The target was a nucleotidyltransferase domain-containing protein from Eubacteriales, possibly a single domain of the full protein.

Target sequence: MHSNKLVGDGKLDPLLEELKNELQKVYGSHLRSIILFGSYARGDYDPESDIDIMVLVDLDDAGQRQFSNALVEKVADIFIKYGVLISVIDSNYKDFNSRASYVPFYKNVIREGVVVYAV

Starting nanobody (VHH) sequence: QVQLVESGGGSVQAGGSLRLSCAASGQKVYTDFEGWFRQAPGKEREGVAALYQTVIPDYYADSVKGRFTVSLDNAKNTVYLQMNSLKPEDTALYYCAAVIIDMGRGSWQKVIMYWGQGTQVTVSA

Predicted structure:
Amino acid sequence: MHSNKLVGDGKLDPLLEELKNELQKVYGSHLRSIILFGSYARGDYDPESDIDIMVLVDLDDAGQRQFSNALVEKVADIFIKYGVLISVIDSNYKDFNSRASYVPFYKNVIREGVVVYAV
Amino acid sequence: QVQLVESGGGSVQAGGSLRLSCAASGQKVYTDFEGWFRQAPGKEREGVAALYQTVIPDYYADSVKGRFTVSLDNAKNTVYLQMNSLKPEDTALYYCAAVIIDMGRGSWQKVIMYWGQGTQVTVSA
Repeated sequence: MHSNKLVGDGKLDPLLEELKNELQKVYGSHLRSIILFGSYARGDYDPESDIDIMVLVDLDDAGQRQFSNALVEKVADIFIKYGVLISVIDSNYKDFNSRASYVPFYKNVIREGVVVYAV
Repeated sequence: QVQLVESGGGSVQAGGSLRLSCAASGQKVYTDFEGWFRQAPGKEREGVAALYQTVIPDYYADSVKGRFTVSLDNAKNTVYLQMNSLKPEDTALYYCAAVIIDMGRGSWQKVIMYWGQGTQVTVSA
């Protein structure tokens, strides 16, 4: 795991650490990685920018949907605490990795992304 | 796209009351969280009150407990913030907010957050 990122002048570190801990509670052993992407990862964010998060899990569509309520609850808890817009996408880790070379969105996440957590 | 429009702000003397409203428009979506934030000049935006549409109890910041009440009118698709016993320190721009989940095609789902442009509340001593 690379932990050499400085995001938002270090201001986001508490938020990202708490988000990591909460996502581990939601997905347990299914959680494979958490990637920050978008303007915060590039460093060109402004105060109204979303924090963009990709969550890779070893769950198919049906498995992901079983965690939808828990995901929303934990992300909303962080939202109310920090007052920052957060966008979270969960996706199957095998599907992401197999398509990363030709799906434009996935290529962008890999190119600009900052790994927050990985196993 | 969801648009949130706040109303009901204004000026009031300390001890007074106001009721803020938040109307949602645009595409119909499920919301699992609806709430209120506020931001005073020179301060960070803070959470004030929220409804979770799950088993989690409603949220209230310590500074507003017992004075503010958040509620939802499903028939009108409107969230309210009843603010009683207002104090000068409640002066702020008040934003309503929503959290939704969008279940896309394939193997992903996306949590999305919105807030409106805000409504000003001013409480004079």

The site consisted mainly of the target's helical stretch from D61 to Y82, the following loop and the strand from I86 to S91. Both chains were numbered sequentially, with no antibody numbering scheme. All structures and effects below came from computational prediction, not measurement. Each mutant was compared with the parent sequence, meaning the best nanobody up to that point.

## Mutant 1: V99->Y

V99->Y made the modelled interaction much weaker. This CDR3 valine had rested against target F79, and the mutant could not be placed reliably on the target. Tyrosine was probably too bulky for the space.

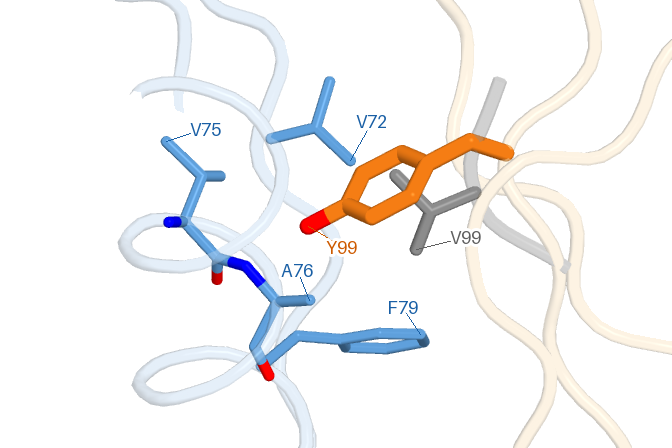
V99->Y overlaid on the parent pose near target V72, V75, A76 and F79, with the old side chain gray, the new one orange and target residues blue. Dashes in these pictures mark polar contacts in a single prediction; the text counts only contacts that most of the models share.

## Mutant 2: D32->S

With D32->S, predicted affinity was higher, and the change was carried forward. Both residues touched target V72 from CDR1, so the contacts did not explain the gain. Removing a negative charge beside a hydrophobic side chain may have helped.

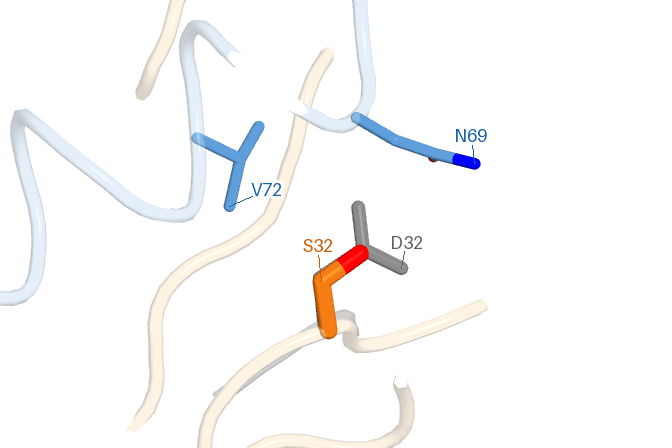
D32->S beside target N69 and V72.

## Mutant 3: Q109->Y

The calculation strongly disfavored Q109->Y. The CDR3 glutamine had hydrogen-bonded to target S68, D90 and the backbone of Q64. Tyrosine still touched all three but kept only the backbone pairing with D90. Its ring apparently could not replace an amide that both donates and accepts hydrogen bonds.

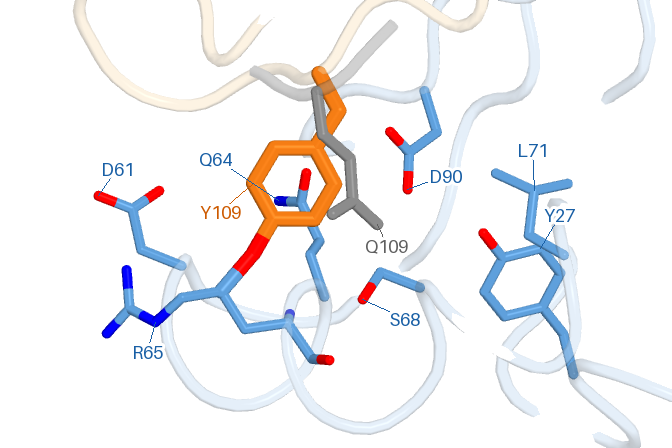
Q109->Y among target Q64, S68 and D90.

## Mutant 4: V111->L

V111->L strengthened the modelled interaction and entered the parent sequence. Leucine preserved this CDR3 position's contacts with target L71 and V75 and its backbone pairing with V88, while also reaching V72. The extra carbon probably filled the hydrophobic patch better, although binder I101 lost its contact with target S68.

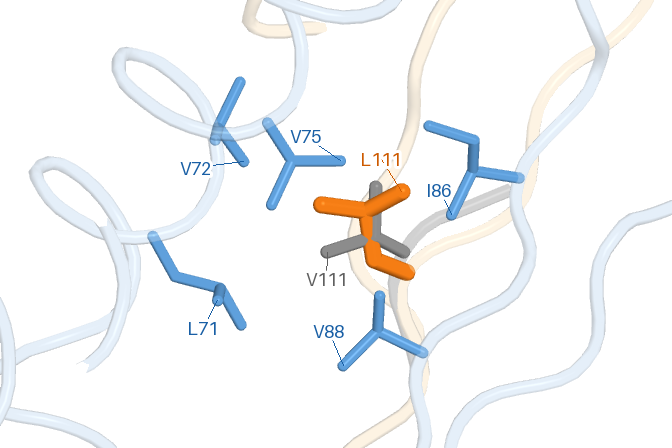
V111->L with target L71, V72, V75 and V88.

## Mutant 5: Y52->N/I56->N/M103->G

Y52->N/I56->N/M103->G was predicted to be very damaging. In CDR2, Y52 had hydrogen-bonded to target D77 and lain against E73 and A76, while I56 touched E73. M103 in CDR3 had met target R65. No dependable binding mode remained, plausibly because so much side-chain surface was removed, but no single change could be blamed.

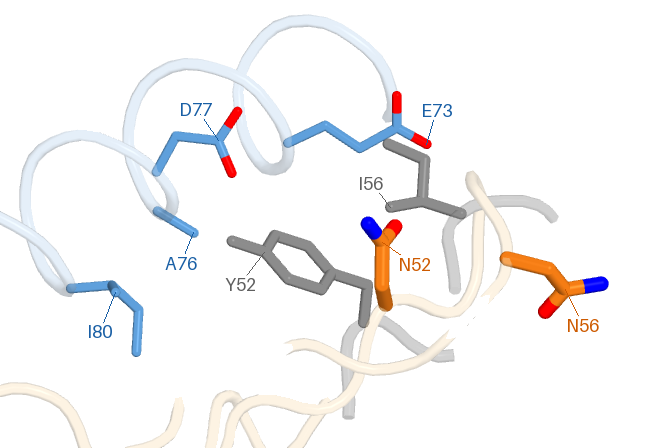
Y52->N/I56->N overlaid on the parent pose near target E73, A76, D77 and I80.

## Mutant 6: W108->A

The calculation favored W108->A, which was kept. The CDR3 tryptophan had leaned on target I89 and S91, whereas alanine only grazed D61, Q64, I89 and D90. The contacts offered no clear reason for the gain, though a small residue may have let the loop settle more easily.

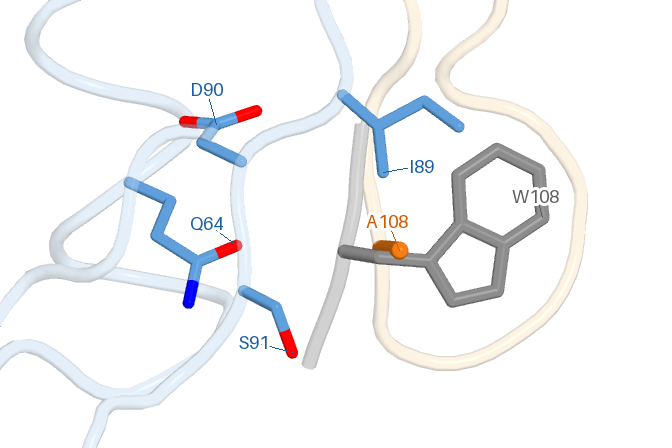
W108->A near target Q64, I89, D90 and S91.

## Mutant 7: Y59->S

Predicted affinity was far lower with Y59->S. The CDR2 tyrosine had covered target I80, and the mutant's position on the target became uncertain. Serine was presumably too small and polar to shield that isoleucine.

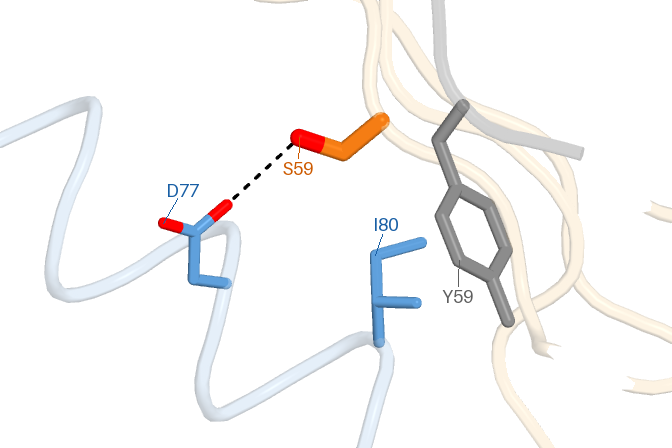
Y59->S beside target D77 and I80.

## Mutant 8: V55->S/D102->E/Q109->Y

V55->S/D102->E/Q109->Y greatly weakened the modelled interaction. Binder positions 55 (CDR2) and 102 (CDR3) made no consistent target contact before or after. Y109 lay against target Q64 and R65 and kept its backbone pairing with D90, but lost the glutamine's side-chain hydrogen bonds. Since Q109->Y had been damaging alone, it was the likeliest cause.

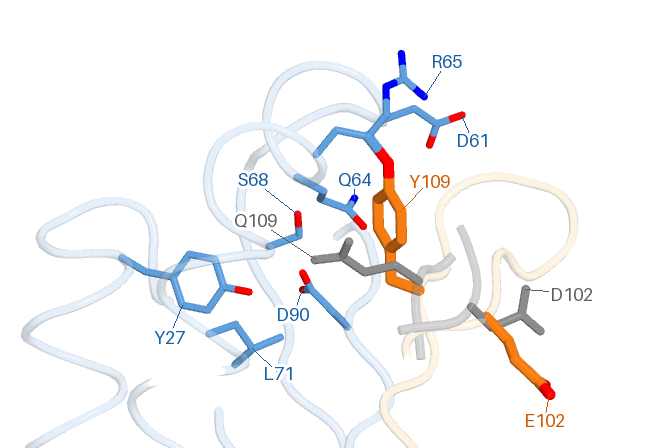
Q109->Y/D102->E with target Q64, R65, S68 and D90.

## Mutant 9: K110->I

K110->I was strongly disfavored by the calculation. The CDR3 lysine had lain along target I89, and the mutant yielded no trustworthy complex. That contact did not explain the result, since isoleucine would ordinarily suit a hydrophobic neighbor.

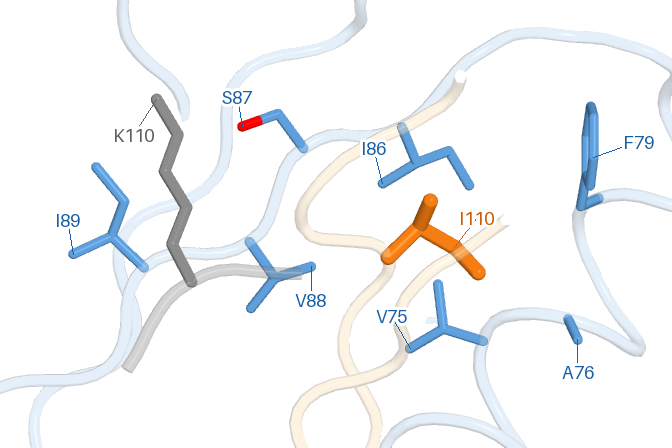
K110->I overlaid on the parent pose near target S87, V88 and I89.

## Mutant 10: G106->P/S107->N/Q109->Y

For G106->P/S107->N/Q109->Y, predicted affinity was much lower. In CDR3, G106 had only brushed target D61, and S107 had brushed D61 and Q64, while Q109 held its hydrogen-bond network. The model found no convincing placement for the mutant. Losing the glutamine may have been enough, though proline could also have constrained the loop.

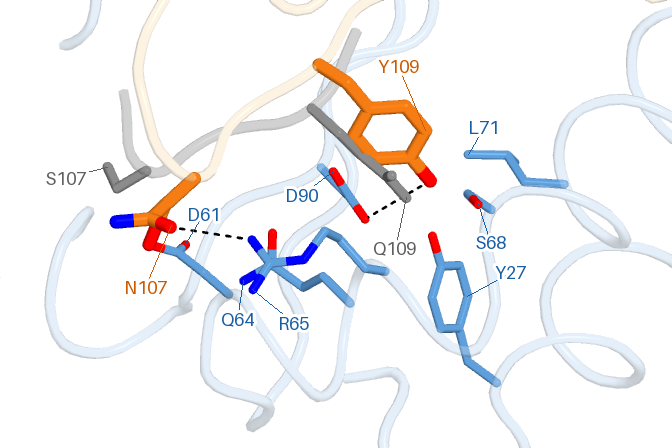
Q109->Y/S107->N near target D61, Q64, S68 and D90.

## Mutant 11: S32->K/Y59->F/G106->D

S32->K/Y59->F/G106->D was predicted to be advantageous and became the parent sequence. K32 kept the contact with target V72 and added a hydrogen bond to N69. F59 still covered target I80, suggesting that the tyrosine hydroxyl was dispensable. Binder D106 met target Y106 and hydrogen-bonded to it through the binder backbone, where glycine had only skimmed D61.

Elsewhere, binder A108 settled against target D61 and Q64, and framework G47 formed a backbone hydrogen bond with target I80. The gain could not be assigned to any one change.

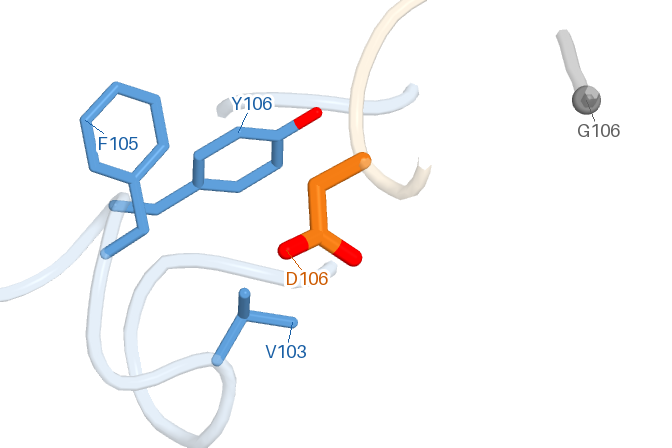
G106->D near target V103, F105 and Y106, with the old binder overlaid on the new pose.

## Mutant 12: Y52->V

The modelled interaction got much weaker with Y52->V, leaving no well-defined complex. Tyrosine had spanned target E73, A76 and I80 while hydrogen-bonding to D77. Valine offered neither that reach nor a hydroxyl, which probably accounted for the loss.

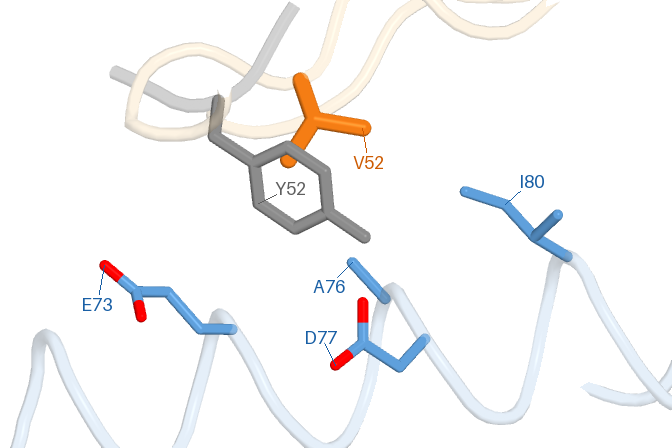
Y52->V with target E73, A76, D77 and I80.

## Mutant 13: Q109->Y

On the updated parent sequence, Q109->Y was again predicted to be very damaging. Tyrosine now sat against target F37, D52, S87 and I89, hydrogen-bonding to D52. The bonds to Q64, S68 and D90 were gone, as was the contact between binder D106 and target Y106. The new partners apparently did not make up for the lost network.

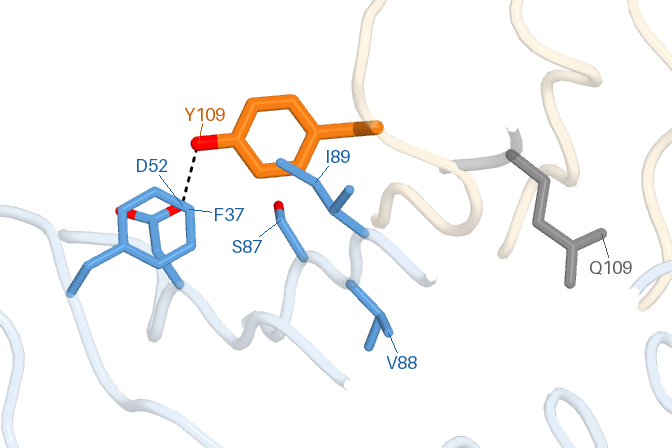
Q109->Y near target F37, D52, S87 and I89, with the old binder overlaid on the new pose.

## Mutant 14: M113->I

M113->I lowered predicted affinity sharply. The CDR3 methionine had nestled among target V75, F79, L85 and I86, and the mutant could not be positioned with any certainty. Isoleucine is also hydrophobic, but its shorter, beta-branched shape may not have fitted where a flexible chain did.

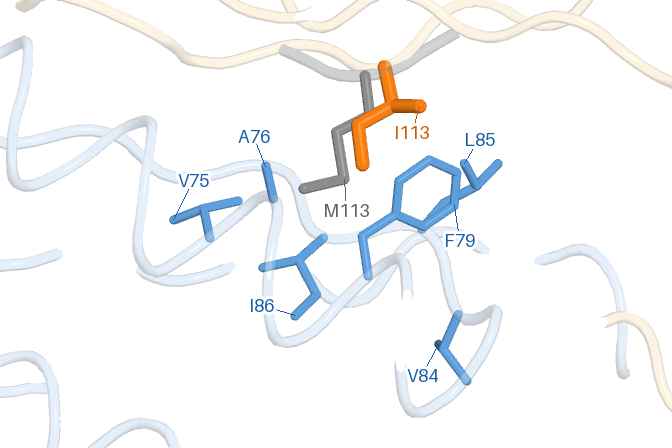
M113->I among target V75, F79, L85 and I86.

## Mutant 15: Y52->E

The calculation heavily disfavored Y52->E and gave no reliable binding mode. As with valine, the ring that lay over target E73, A76 and I80 was lost, along with the hydroxyl that bonded to D77. Glutamate would also have brought a negative charge near two acidic target residues.

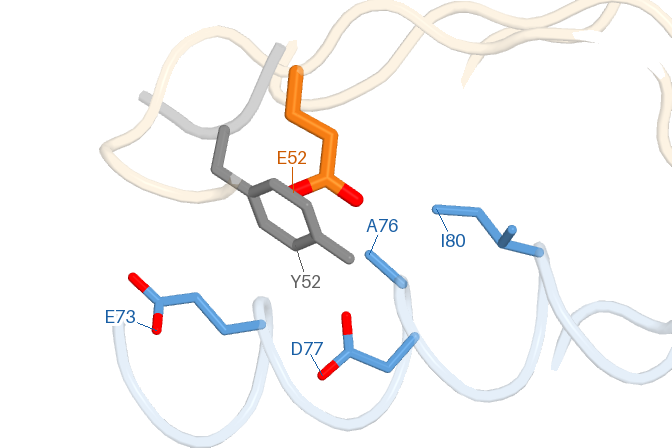
Y52->E with target E73, A76, D77 and I80.

## Mutant 16: K110->I

This time K110->I was predicted to be tolerated, with essentially no effect, and it was not kept. Isoleucine touched target I89 just as lysine had. The parent sequence had gained S32->K/Y59->F/G106->D since mutant 9, so the effect may have depended on background, but the contacts did not show why.

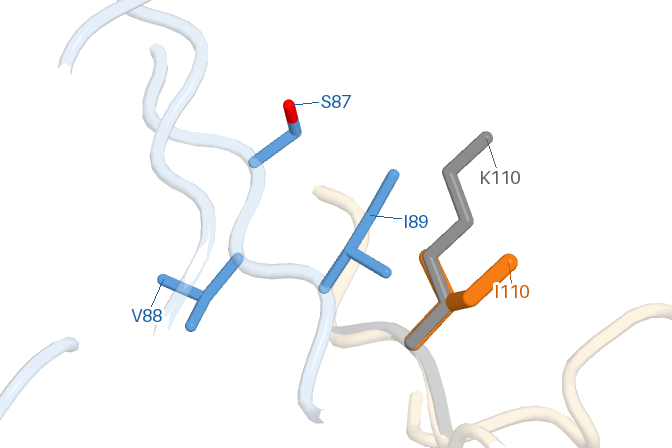
K110->I beside target S87, V88 and I89.

## Mutant 17: F59->N

With F59->N, the modelled interaction became far weaker. The phenylalanine's contact with target I80 gave way to an uncertain placement of the whole binder. Together with the serine result, this suggested that position 59 needed a large nonpolar surface.

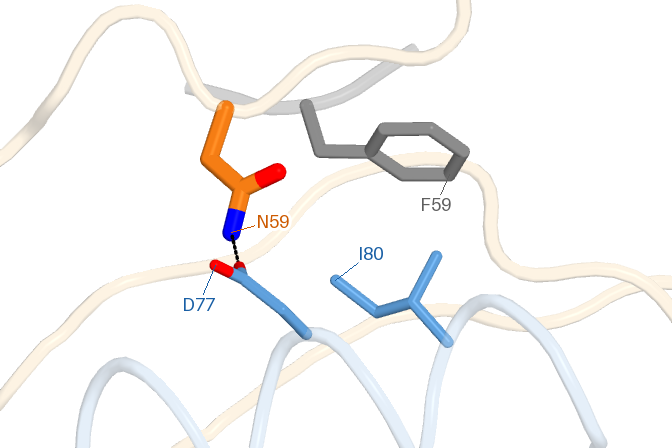
F59->N beside target D77 and I80.

## The resulting design

The best design was mutant 11, carrying D32->K/Y59->F/G106->D/W108->A/V111->L relative to the start. Its predicted affinity was far higher than the starting nanobody's, and its interface was modelled with confidence.

Final sequence: QVQLVESGGGSVQAGGSLRLSCAASGQKVYTKFEGWFRQAPGKEREGVAALYQTVIPDFYADSVKGRFTVSLDNAKNTVYLQMNSLKPEDTALYYCAAVIIDMGRDSAQKLIMYWGQGTQVTVSA

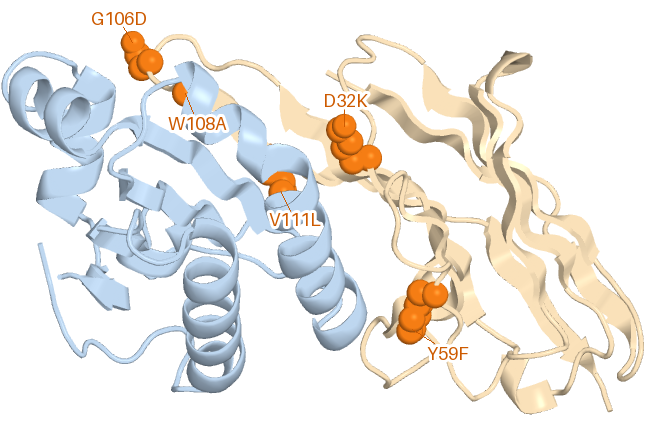
The final complex, with the target pale blue, the binder pale orange and side chains that differ from the start as orange spheres.

## What the predictions favored

The predictions favored well-fitted hydrophobic cover for target L71, V72, V75, F79 and I80. On the binder, that meant leucine at 111, methionine at 113, a compact valine at 99 and an aromatic ring at 59. Binder F33, F37 and W115 also surrounded target F79, and R45 formed a salt bridge with target E48, but none of these four was varied.

Polar anchoring came from binder Y52, bonded to target D77, and Q109, bonded to target Q64, S68 and D90. Binder positions 109 and 111 also paired with the backbone of the target strand. Alanine was preferred to tryptophan at 108 and serine to aspartate at 32, while K32, F59 and D106 were supported only as a set.

The calculation argued against tyrosine at 99 or 109, isoleucine at 113, small polar residues at 59 and replacing Y52 with valine or glutamate. Isoleucine at 110 was at best neutral.